# Antibody recognition of a DUF4440 protein

The target was a DUF4440 domain-containing protein from Exiguobacterium. Its site centered on two strands and the short turn between them, flanked by loops and a stretch of helix. The binder was an antibody Fv.

Target sequence: METINLKQLSDERAALQVKGDLDAMRGIMHDEFRYVDSSGRQFDKETFLDQFVDPASVQWITQETVTFDETVAGEIALVQLLLEERFILGTNAYEGRFWVLHVYVKQEDTWLWQGGQSTMIHEV

Starting Fv: VH: EVQLVESGGGLVQPGGSLKLSCAASGFRRLAFILHWVRQASGKGLEWVGRILYGENSDATAYAASMRGRLTISRDDSKNTAFLQMNSLKSDDTAMYYCVINVSFSLKQWGQGTLVTVSS VL: DIVMTQSPLSLSVTPGEPASISCRSSQSLLASRGNNLVEWYLQKPGQSPQPLIYLHYNRYSGVPDRFSGSGSGTDFTLKIIRVEAEDAGTYYCMQSLEDPNTFGQGTRLEIK

A model of the two together, with the target as the first chain:
């Protein structure tokens, strides 16, 4: 059994999102993926890909992991991140920090991103 | 706390020039996009232009009414943006504001600097 | 350029009553993946505009929850569920979809 570094997988997830690599991102996501964004909107796998990964929907500049904490319980892992994100939407640039909780599940010998939720930090 | 302070306004004759400054404080760096907006006395708001920080060069855009008479620039070492205005006309008389998004839920306007163009 | 048209241009409201301001754009403000790029501002006499709403329905930090935005495509509404004296001023909508950003002509809200 090969041990997977969840920090490395989380960093790859962020890089795929910034690159807008839909196929690669889809490959690391569970088919029953669920996400809630910082505005309280709910997404499944395809709507998340469409709105947060597809370059036609969002132009990511950076997504940096400031802190990373994990808890592994058998075939489920909780990952808490502090993310710094920069992106352009329309004529405005946005920069924000988010507390993020992600869930990963192990299926056979592969960890997949199962979902998560983001909370915006409202201070500068 | 986050603040934007405009300066450089004043009285100028038609055909003259002014350079407005927008100094930011309480930021780690100037925002990736900064806009200039103006408002003539008793009138509505009018977008003047913006600057987008680019990896190789800054990209700018300007309102058609100001085309060819403006240059927006920035100096990140001073956390300051500039609006160079040339060939000023009387209908350029207005309060000039700089505007940035500080974060996703925080937009900051400066207090404005008054430009008066009169013969 | 995208034209933003507000109605009414003037509104007089008794404290505690609701107020509603409409903004219509000359073309859809829907970005390619679901965001309507509309913002709302309040400008009190002698002050710079105060941000209220971004992405058509989100409140900026510090904005009271009596303010709400709604709408889609070309039709947008700002609502105040219980108007207070401090809400008096001129309200503007703005589109942030493309250059030049354009504002509505303003709606003056007076408190009776």
């Amino acid at each position: 059994m090969e041990t997977i570094n969840l920090k490395q997988l989380s960093d790859e997830r962020a890089a795929l999102q910034v690159k807008g690599d839909l196929d690669a991102m889809r490959g690391i996501m569970h088919d029953e993926f669920r996400y809630v964004d910082s505005s309280g909107r709910q997404f499944d796998k395809e709507t998340f890909l469409d709105q947060f990964v597809d370059p036609a929907s969002v132009q990511w500049i950076t997504q940096e992991t400031v802190t990373f904490d994990e808890t592994v319980a058998g075939e489920i892992a909780l990952v808490q991140l502090l993310l710094e994100e920069r992106f352009i939407l329309g004529t405005n640039a946005y920069e924000g920090r988010f507390w993020v909780l992600h869930v990963y599940v192990k299926q056979e010998d592969t960890w997949l991103w199962q979902g998560g939720q983001s909370t915006m930090i409202h201070e500068v | 706390e986050v603040q934007l302070v405009e300066s450089g306004g004043g009285l100028v004759q038609p055909g003259g020039s002014l350079k407005l400054s927008c100094a930011a404080s309480g930021f780690r760096r100037l925002a990736f996009i900064l806009h200039w907006v103006r408002q003539a006395s008793g009138k509505g708001l009018e977008w003047v232009g913006r600057i987008l920080y680019g990896e190789n060069s800054d990209a700018t855009a300007y309102a058609a009414s100001m085309r060819g008479r403006l240059t927006i620039s920035r100096d990140d070492s001073k956390n300051t943006a500039f609006l160079q205005m040339n060939s000023l006309k009387s209908d350029d008389t207005a309060m000039y504001y700089c505007v940035i998004n500080v974060s996703f839920s925080l937009k900051q306007w400066g207090q404005g600097t008054l430009v008066t163009v009169s013969s | 350029d995208i034209v933003m048209t507000q109605s009414p241009l003037s509104l007089s409201v008794t404290p505690g009553e609701p107020a509603s301001i409409s903004c219509r754009s000359s073309q859809s403000l829907l970005a390619s993946r679901g965001n309507n790029l509309v913002e709302w501002y309040l400008q009190k006499p002698g002050q710079s505009p105060q941000p209220l709403i971004y992405l058509h329905y989100n409140r900026y930090s510090g904005v009271p929850d009596r303010f709400s935005g709604s709408g889609s495509g070309t039709d947008f509404t700002l609502k105040i569920i219980r108007v207070e004296a401090e809400d008096a001023g001129t309200y503007y909508c703005m589109q942030s979809l493309e250059d030049p950003n354009t504002f509505g002509q303003g709606t003056r809200l007076e408190i009776k």

Heavy- and light-chain residues are prefixed H: and L: and numbered sequentially along each chain, not by an antibody scheme. Unprefixed residues belong to the target. All structures and effects on binding were computed, so they are presumably reasonable guesses rather than measurements.

Initially, heavy-chain loops covered the strand residues I88, A93 and Y94, while both chains hydrogen-bonded to T91 and N92 at the turn. Each variant was made from, and compared with, the best design so far, called the incumbent.

## 1. H:104 and L:39

Swapping F to G at position H:104 and E to W at position L:39 was predicted to diminish binding severely, and the starting design remained the incumbent. In CDR-H3, H:F104 had rested against F87, Y94 and M120 and shared a backbone hydrogen bond with E95, while L:E39 had hydrogen-bonded to N92. The variant could not be placed reliably on the target. Glycine may have loosened the loop, or tryptophan may have crowded a polar spot, but neither swap was tested alone.

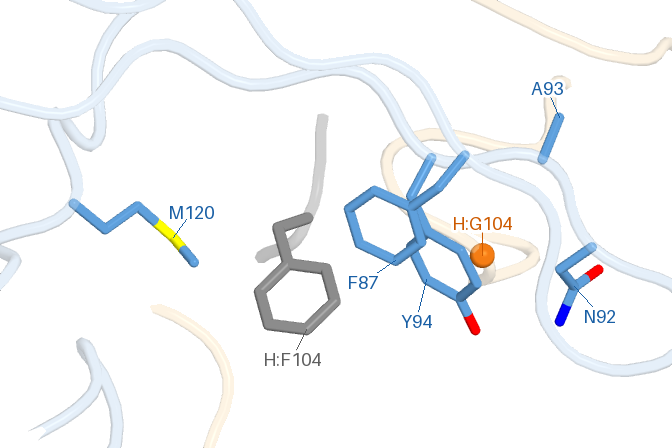
F to G at position H:104, overlaid on the incumbent's pose, with the old side chain gray, the new residue orange and target residues F87, Y94 and M120 blue. Dashes in these pictures mark polar contacts in a single prediction; the text goes by what most predictions agree on, which may be fewer bonds.

## 2. H:52

L to I at position H:52 was predicted to leave binding about the same and was not kept. The CDR-H2 leucine had touched I88, whereas isoleucine found no lasting partner, suggesting that this contact contributed little.

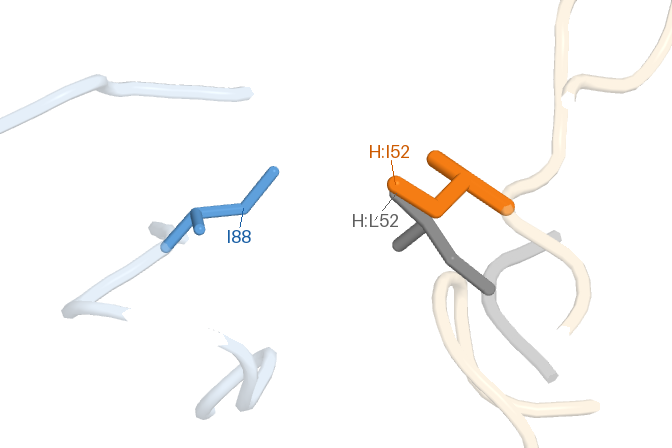
L to I at position H:52, with target I88.

## 3. H:102

The swap of V to W at position H:102 was predicted to be tolerated, without displacing the incumbent. Both residues only grazed E95, so the much larger ring added no real contact.

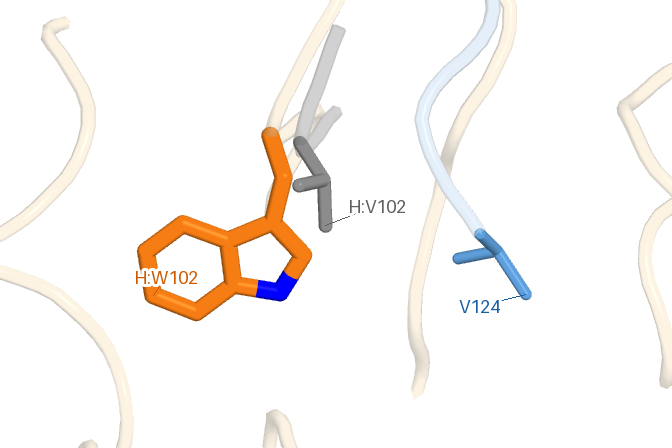
V to W at position H:102, with target V124.

## 4. L:101

Predicted binding hardly moved with N to D at position L:101, and asparagine stayed. Aspartate, similar in shape, preserved both the hydrogen bond and the packing with T91. Its negative charge apparently mattered little to this neutral partner.

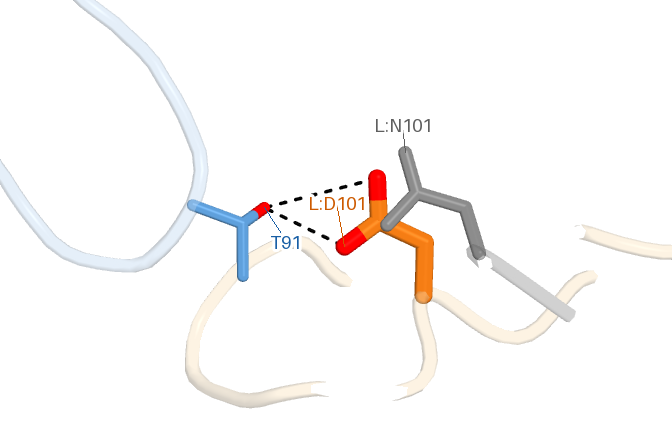
N to D at position L:101, with target T91.

## 5. H:33

I to L at position H:33 was predicted to be neutral and was set aside. Leucine still lay against N92 and A93 but no longer reached I88. Elsewhere, the L:R33 backbone gained a hydrogen bond to R41, and L:S96 gained one to N92. These changes were presumably minor or offsetting.

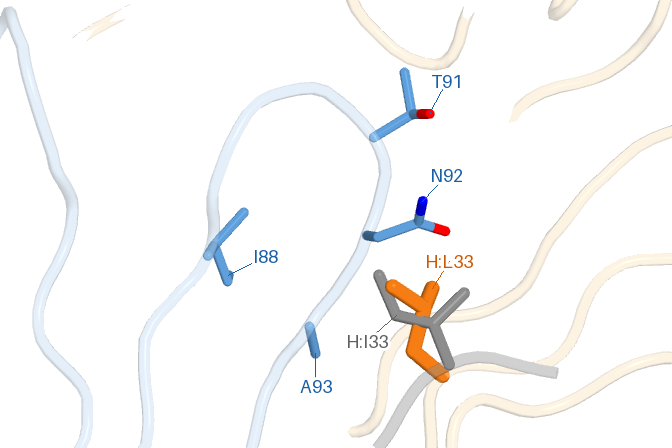
I to L at position H:33, with target I88, T91, N92 and A93.

## 6. H:32 and L:31

Together, F to L at position H:32 and A to Y at position L:31 were predicted to boost binding, and this variant became the incumbent. H:F32 had contacted I61, I88 and A93; the smaller leucine lay against R86 and A93. In CDR-L1, where alanine had lacked a stable contact, tyrosine reached S57 and L89.

Nearby, L:S32 gained a hydrogen bond to Q51 and L:R33 a salt bridge with D50, while L:L37 lost its packing against L89. The tyrosine ring plausibly helped by covering surface beyond alanine's reach, although the credit belonged to the pair.

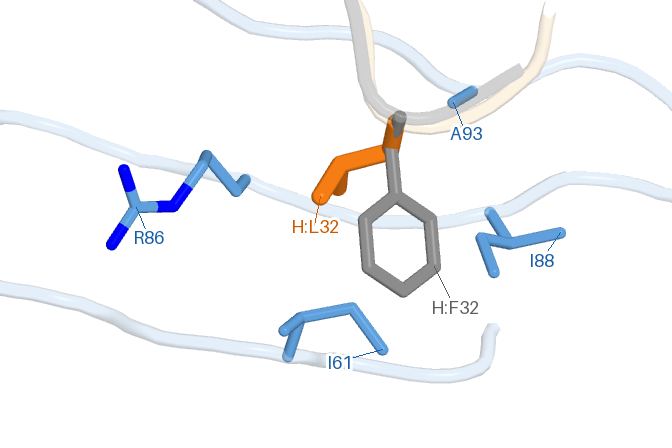
F to L at position H:32, with target I61, R86, I88 and A93.

## 7. H:103 and L:97

S to N at position H:103 with L to F at position L:97 was predicted to be merely tolerated, so the incumbent stood. Both positions remained marginal, the first skimming E95 and E123, the second G90 and T91. L:S32 shifted its hydrogen bond from Q51 to the S57 backbone, and L:R33 exchanged its D50 salt bridge for contact with F52, apparently an even trade.

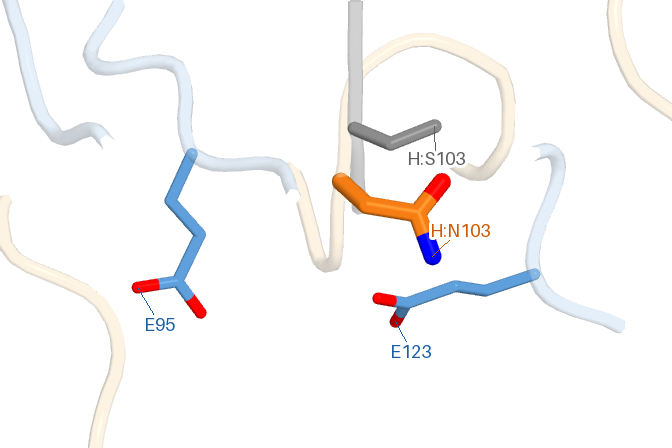
S to N at position H:103, with target E95 and E123.

## 8. L:96

S to Q at position L:96 was predicted to be advantageous and was carried forward. This CDR-L3 residue kept its backbone hydrogen bonds with T91, and the longer side chain now leaned on N92. H:H35 gave up its T91 contacts and hydrogen-bonded to N92. H:N101 also bonded to N92 and gained contact with Y94, while H:I33 left I88.

An asparagine amide can both donate and accept hydrogen bonds, so N92 could serve several partners. Glutamine probably helped to organize them around it.

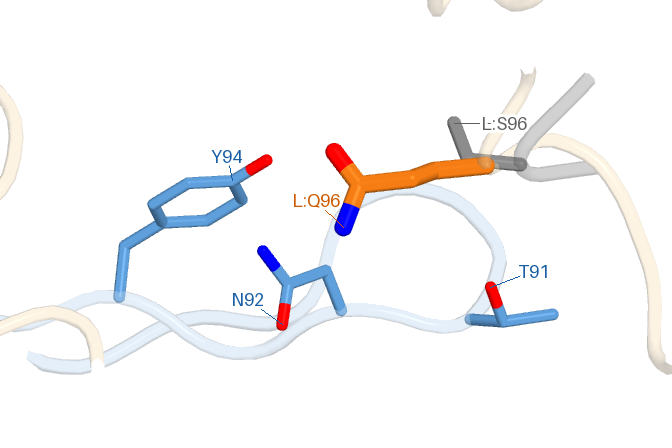
S to Q at position L:96, with target T91, N92 and Y94.

## 9. H:104 and L:33

A variant combining F to P at position H:104 and R to S at position L:33 was predicted to boost binding and took over as incumbent. Proline retained contact with Y94 and M120 but lost F87 and the backbone hydrogen bond to E95. Serine kept arginine's backbone bond to R41, dropped the one to Q51 and settled against S57.

L:Y31 and L:S32 gained hydrogen bonds to the A56 backbone, and the L:S32 backbone bonded to S57. The bonds from L:Y31 to G90 and L:N35 to R41 disappeared, as did contact between L:D99 and T91. Proline may have stiffened CDR-H3, and the small serine may have let CDR-L1 fit closer, but their shares could not be separated.

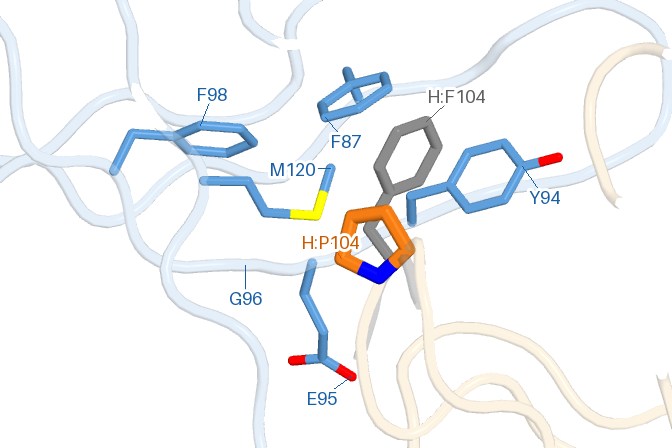
F to P at position H:104, with target F87, Y94, E95 and M120.

## 10. L:37

No appreciable change in binding was predicted for L to M at position L:37, and leucine was retained. It had only brushed L89 and G90, whereas the flexible methionine packed against L89. That added contact did not explain the flat result.

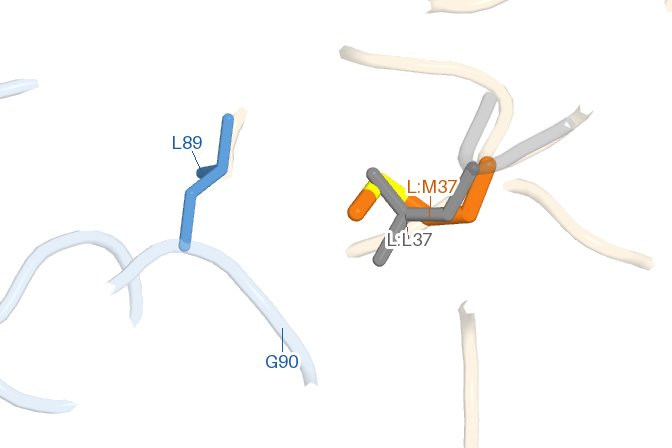
L to M at position L:37, with target L89 and G90.

## 11. L:32 and L:58

S to N at position L:32 and N to H at position L:58 were jointly predicted to be highly damaging, and both were discarded. Serine had hydrogen-bonded to the A56 backbone and to S57; asparagine touched S57 without those bonds. At L:58, a hydrogen bond to S39 gave way to packing against R41.

L:Y31 also lost its bond to A56, H:L32 its backbone bond to E95, and L:L55 its contact with L89, although H:P104 reached F87. The larger side chains may have upset a close polar fit that new packing could not replace.

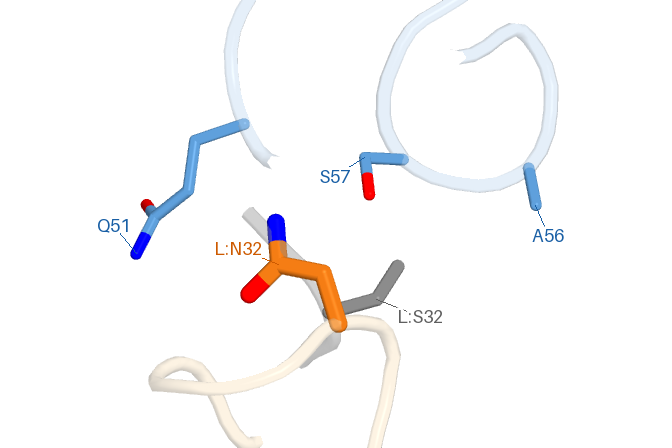
S to N at position L:32, with target Q51, A56 and S57.

## 12. H:29

R to K at position H:29 was predicted to make little difference, leaving the incumbent in place. Arginine had formed a salt bridge with E95 while lying near the similarly charged R86. Lysine engaged neither consistently, so losing an attraction and a repulsion may have canceled out.

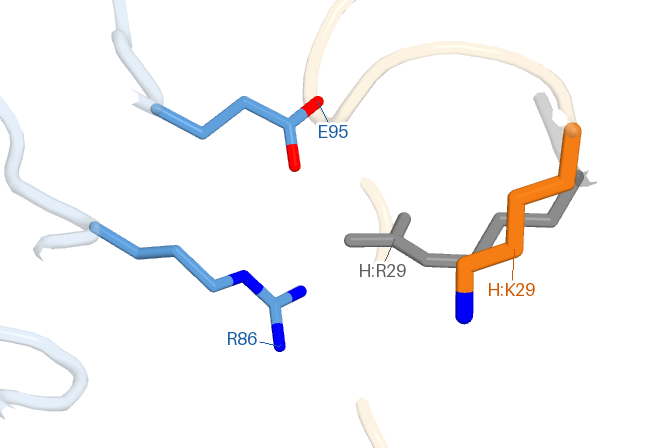
R to K at position H:29, with target R86 and E95.

## 13. H:35 and L:35

Pairing H to F at position H:35 with N to K at position L:35 was predicted to diminish binding sharply, and neither swap was kept. Phenylalanine, lacking ring nitrogens, could not reproduce histidine's hydrogen bond and scarcely met N92. Lysine lay along L89, where asparagine had only skirted R41 and L89.

L:Y31 lost its bond to A56 and L:S32 its bonds to S57. New contacts with A93, Q51 and T91 evidently did not compensate. Depriving N92 of a partner and disturbing CDR-L1 were both plausible causes.

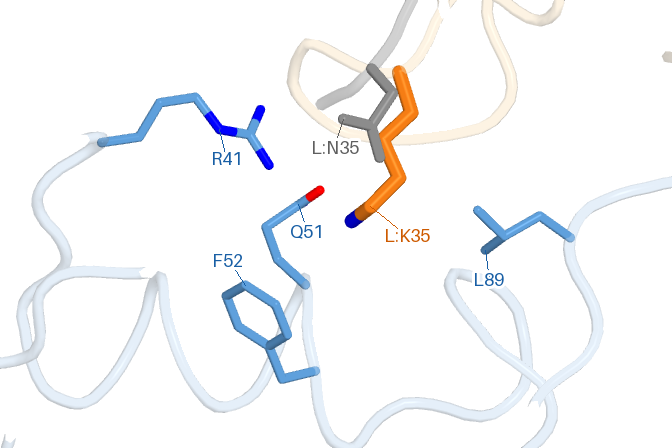
N to K at position L:35, with target R41, Q51, F52 and L89.

## 14. H:33 and L:31

I to K at position H:33 with Y to W at position L:31 was predicted to be strongly damaging, and the incumbent held. Lysine kept contact with A93 but traded packing against N92 for a hydrogen bond to the T91 backbone. Tryptophan still covered L89 and G90 but no longer packed against S57, and it bonded to the backbone of S57 instead of A56.

Both H:H35 and H:N101 lost their hydrogen bonds to N92, though L:Q96 gained one. A charge beside this network may have disrupted it, but the bulkier ring could also have been responsible.

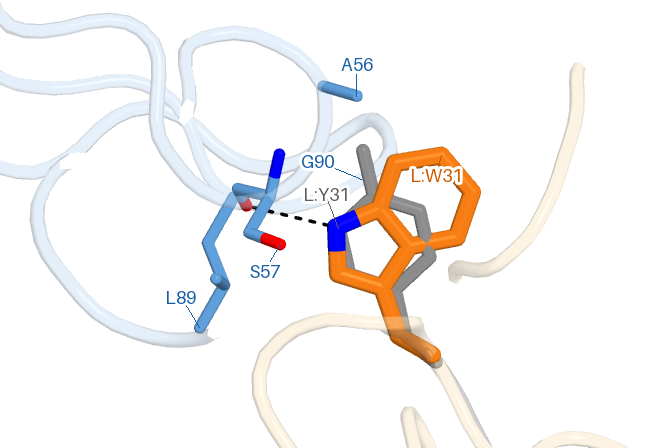
Y to W at position L:31, with target A56, S57, L89 and G90.

## The resulting design

Variant 9 was the best overall, with a confidently modelled interface and far better predicted binding than the start. It carried the new residues H:L32, H:P104, L:Y31, L:S33 and L:Q96.

Final Fv: VH: EVQLVESGGGLVQPGGSLKLSCAASGFRRLALILHWVRQASGKGLEWVGRILYGENSDATAYAASMRGRLTISRDDSKNTAFLQMNSLKSDDTAMYYCVINVSPSLKQWGQGTLVTVSS VL: DIVMTQSPLSLSVTPGEPASISCRSSQSLLYSSGNNLVEWYLQKPGQSPQPLIYLHYNRYSGVPDRFSGSGSGTDFTLKIIRVEAEDAGTYYCMQQLEDPNTFGQGTRLEIK

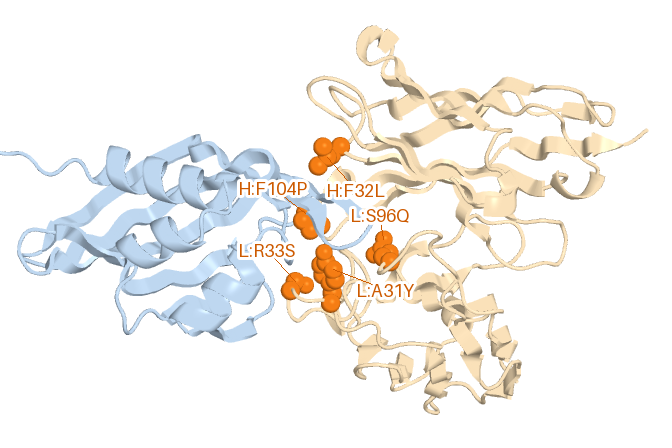
The final complex, with the target pale blue, the binder pale orange and side chains that differ from the start as orange spheres.

## What the target wanted

At the turn, the predictions favored polar partners: H:H35 and H:N101 bonding to N92, glutamine at L:96 resting against it, and asparagine or aspartate at L:101 bonding to T91. Only the glutamine's benefit was isolated by a single swap.

Along the strands, they favored modest nonpolar side chains, with leucine at H:32 and isoleucine or leucine at H:33 over A93, and proline at H:104 against Y94 and M120. Beside A56 and S57, they favored tyrosine at L:31, spanning across to L89, followed by small serines at L:32 and L:33, with L:N58 bonding to S39.

Extra bulk at the marginal positions H:102, H:103 and L:97 brought no predicted gain. The combinations to avoid were glycine at H:104 with tryptophan at L:39, and those that stripped hydrogen bonds from N92 or the A56–S57 loop, even when they made new contacts elsewhere.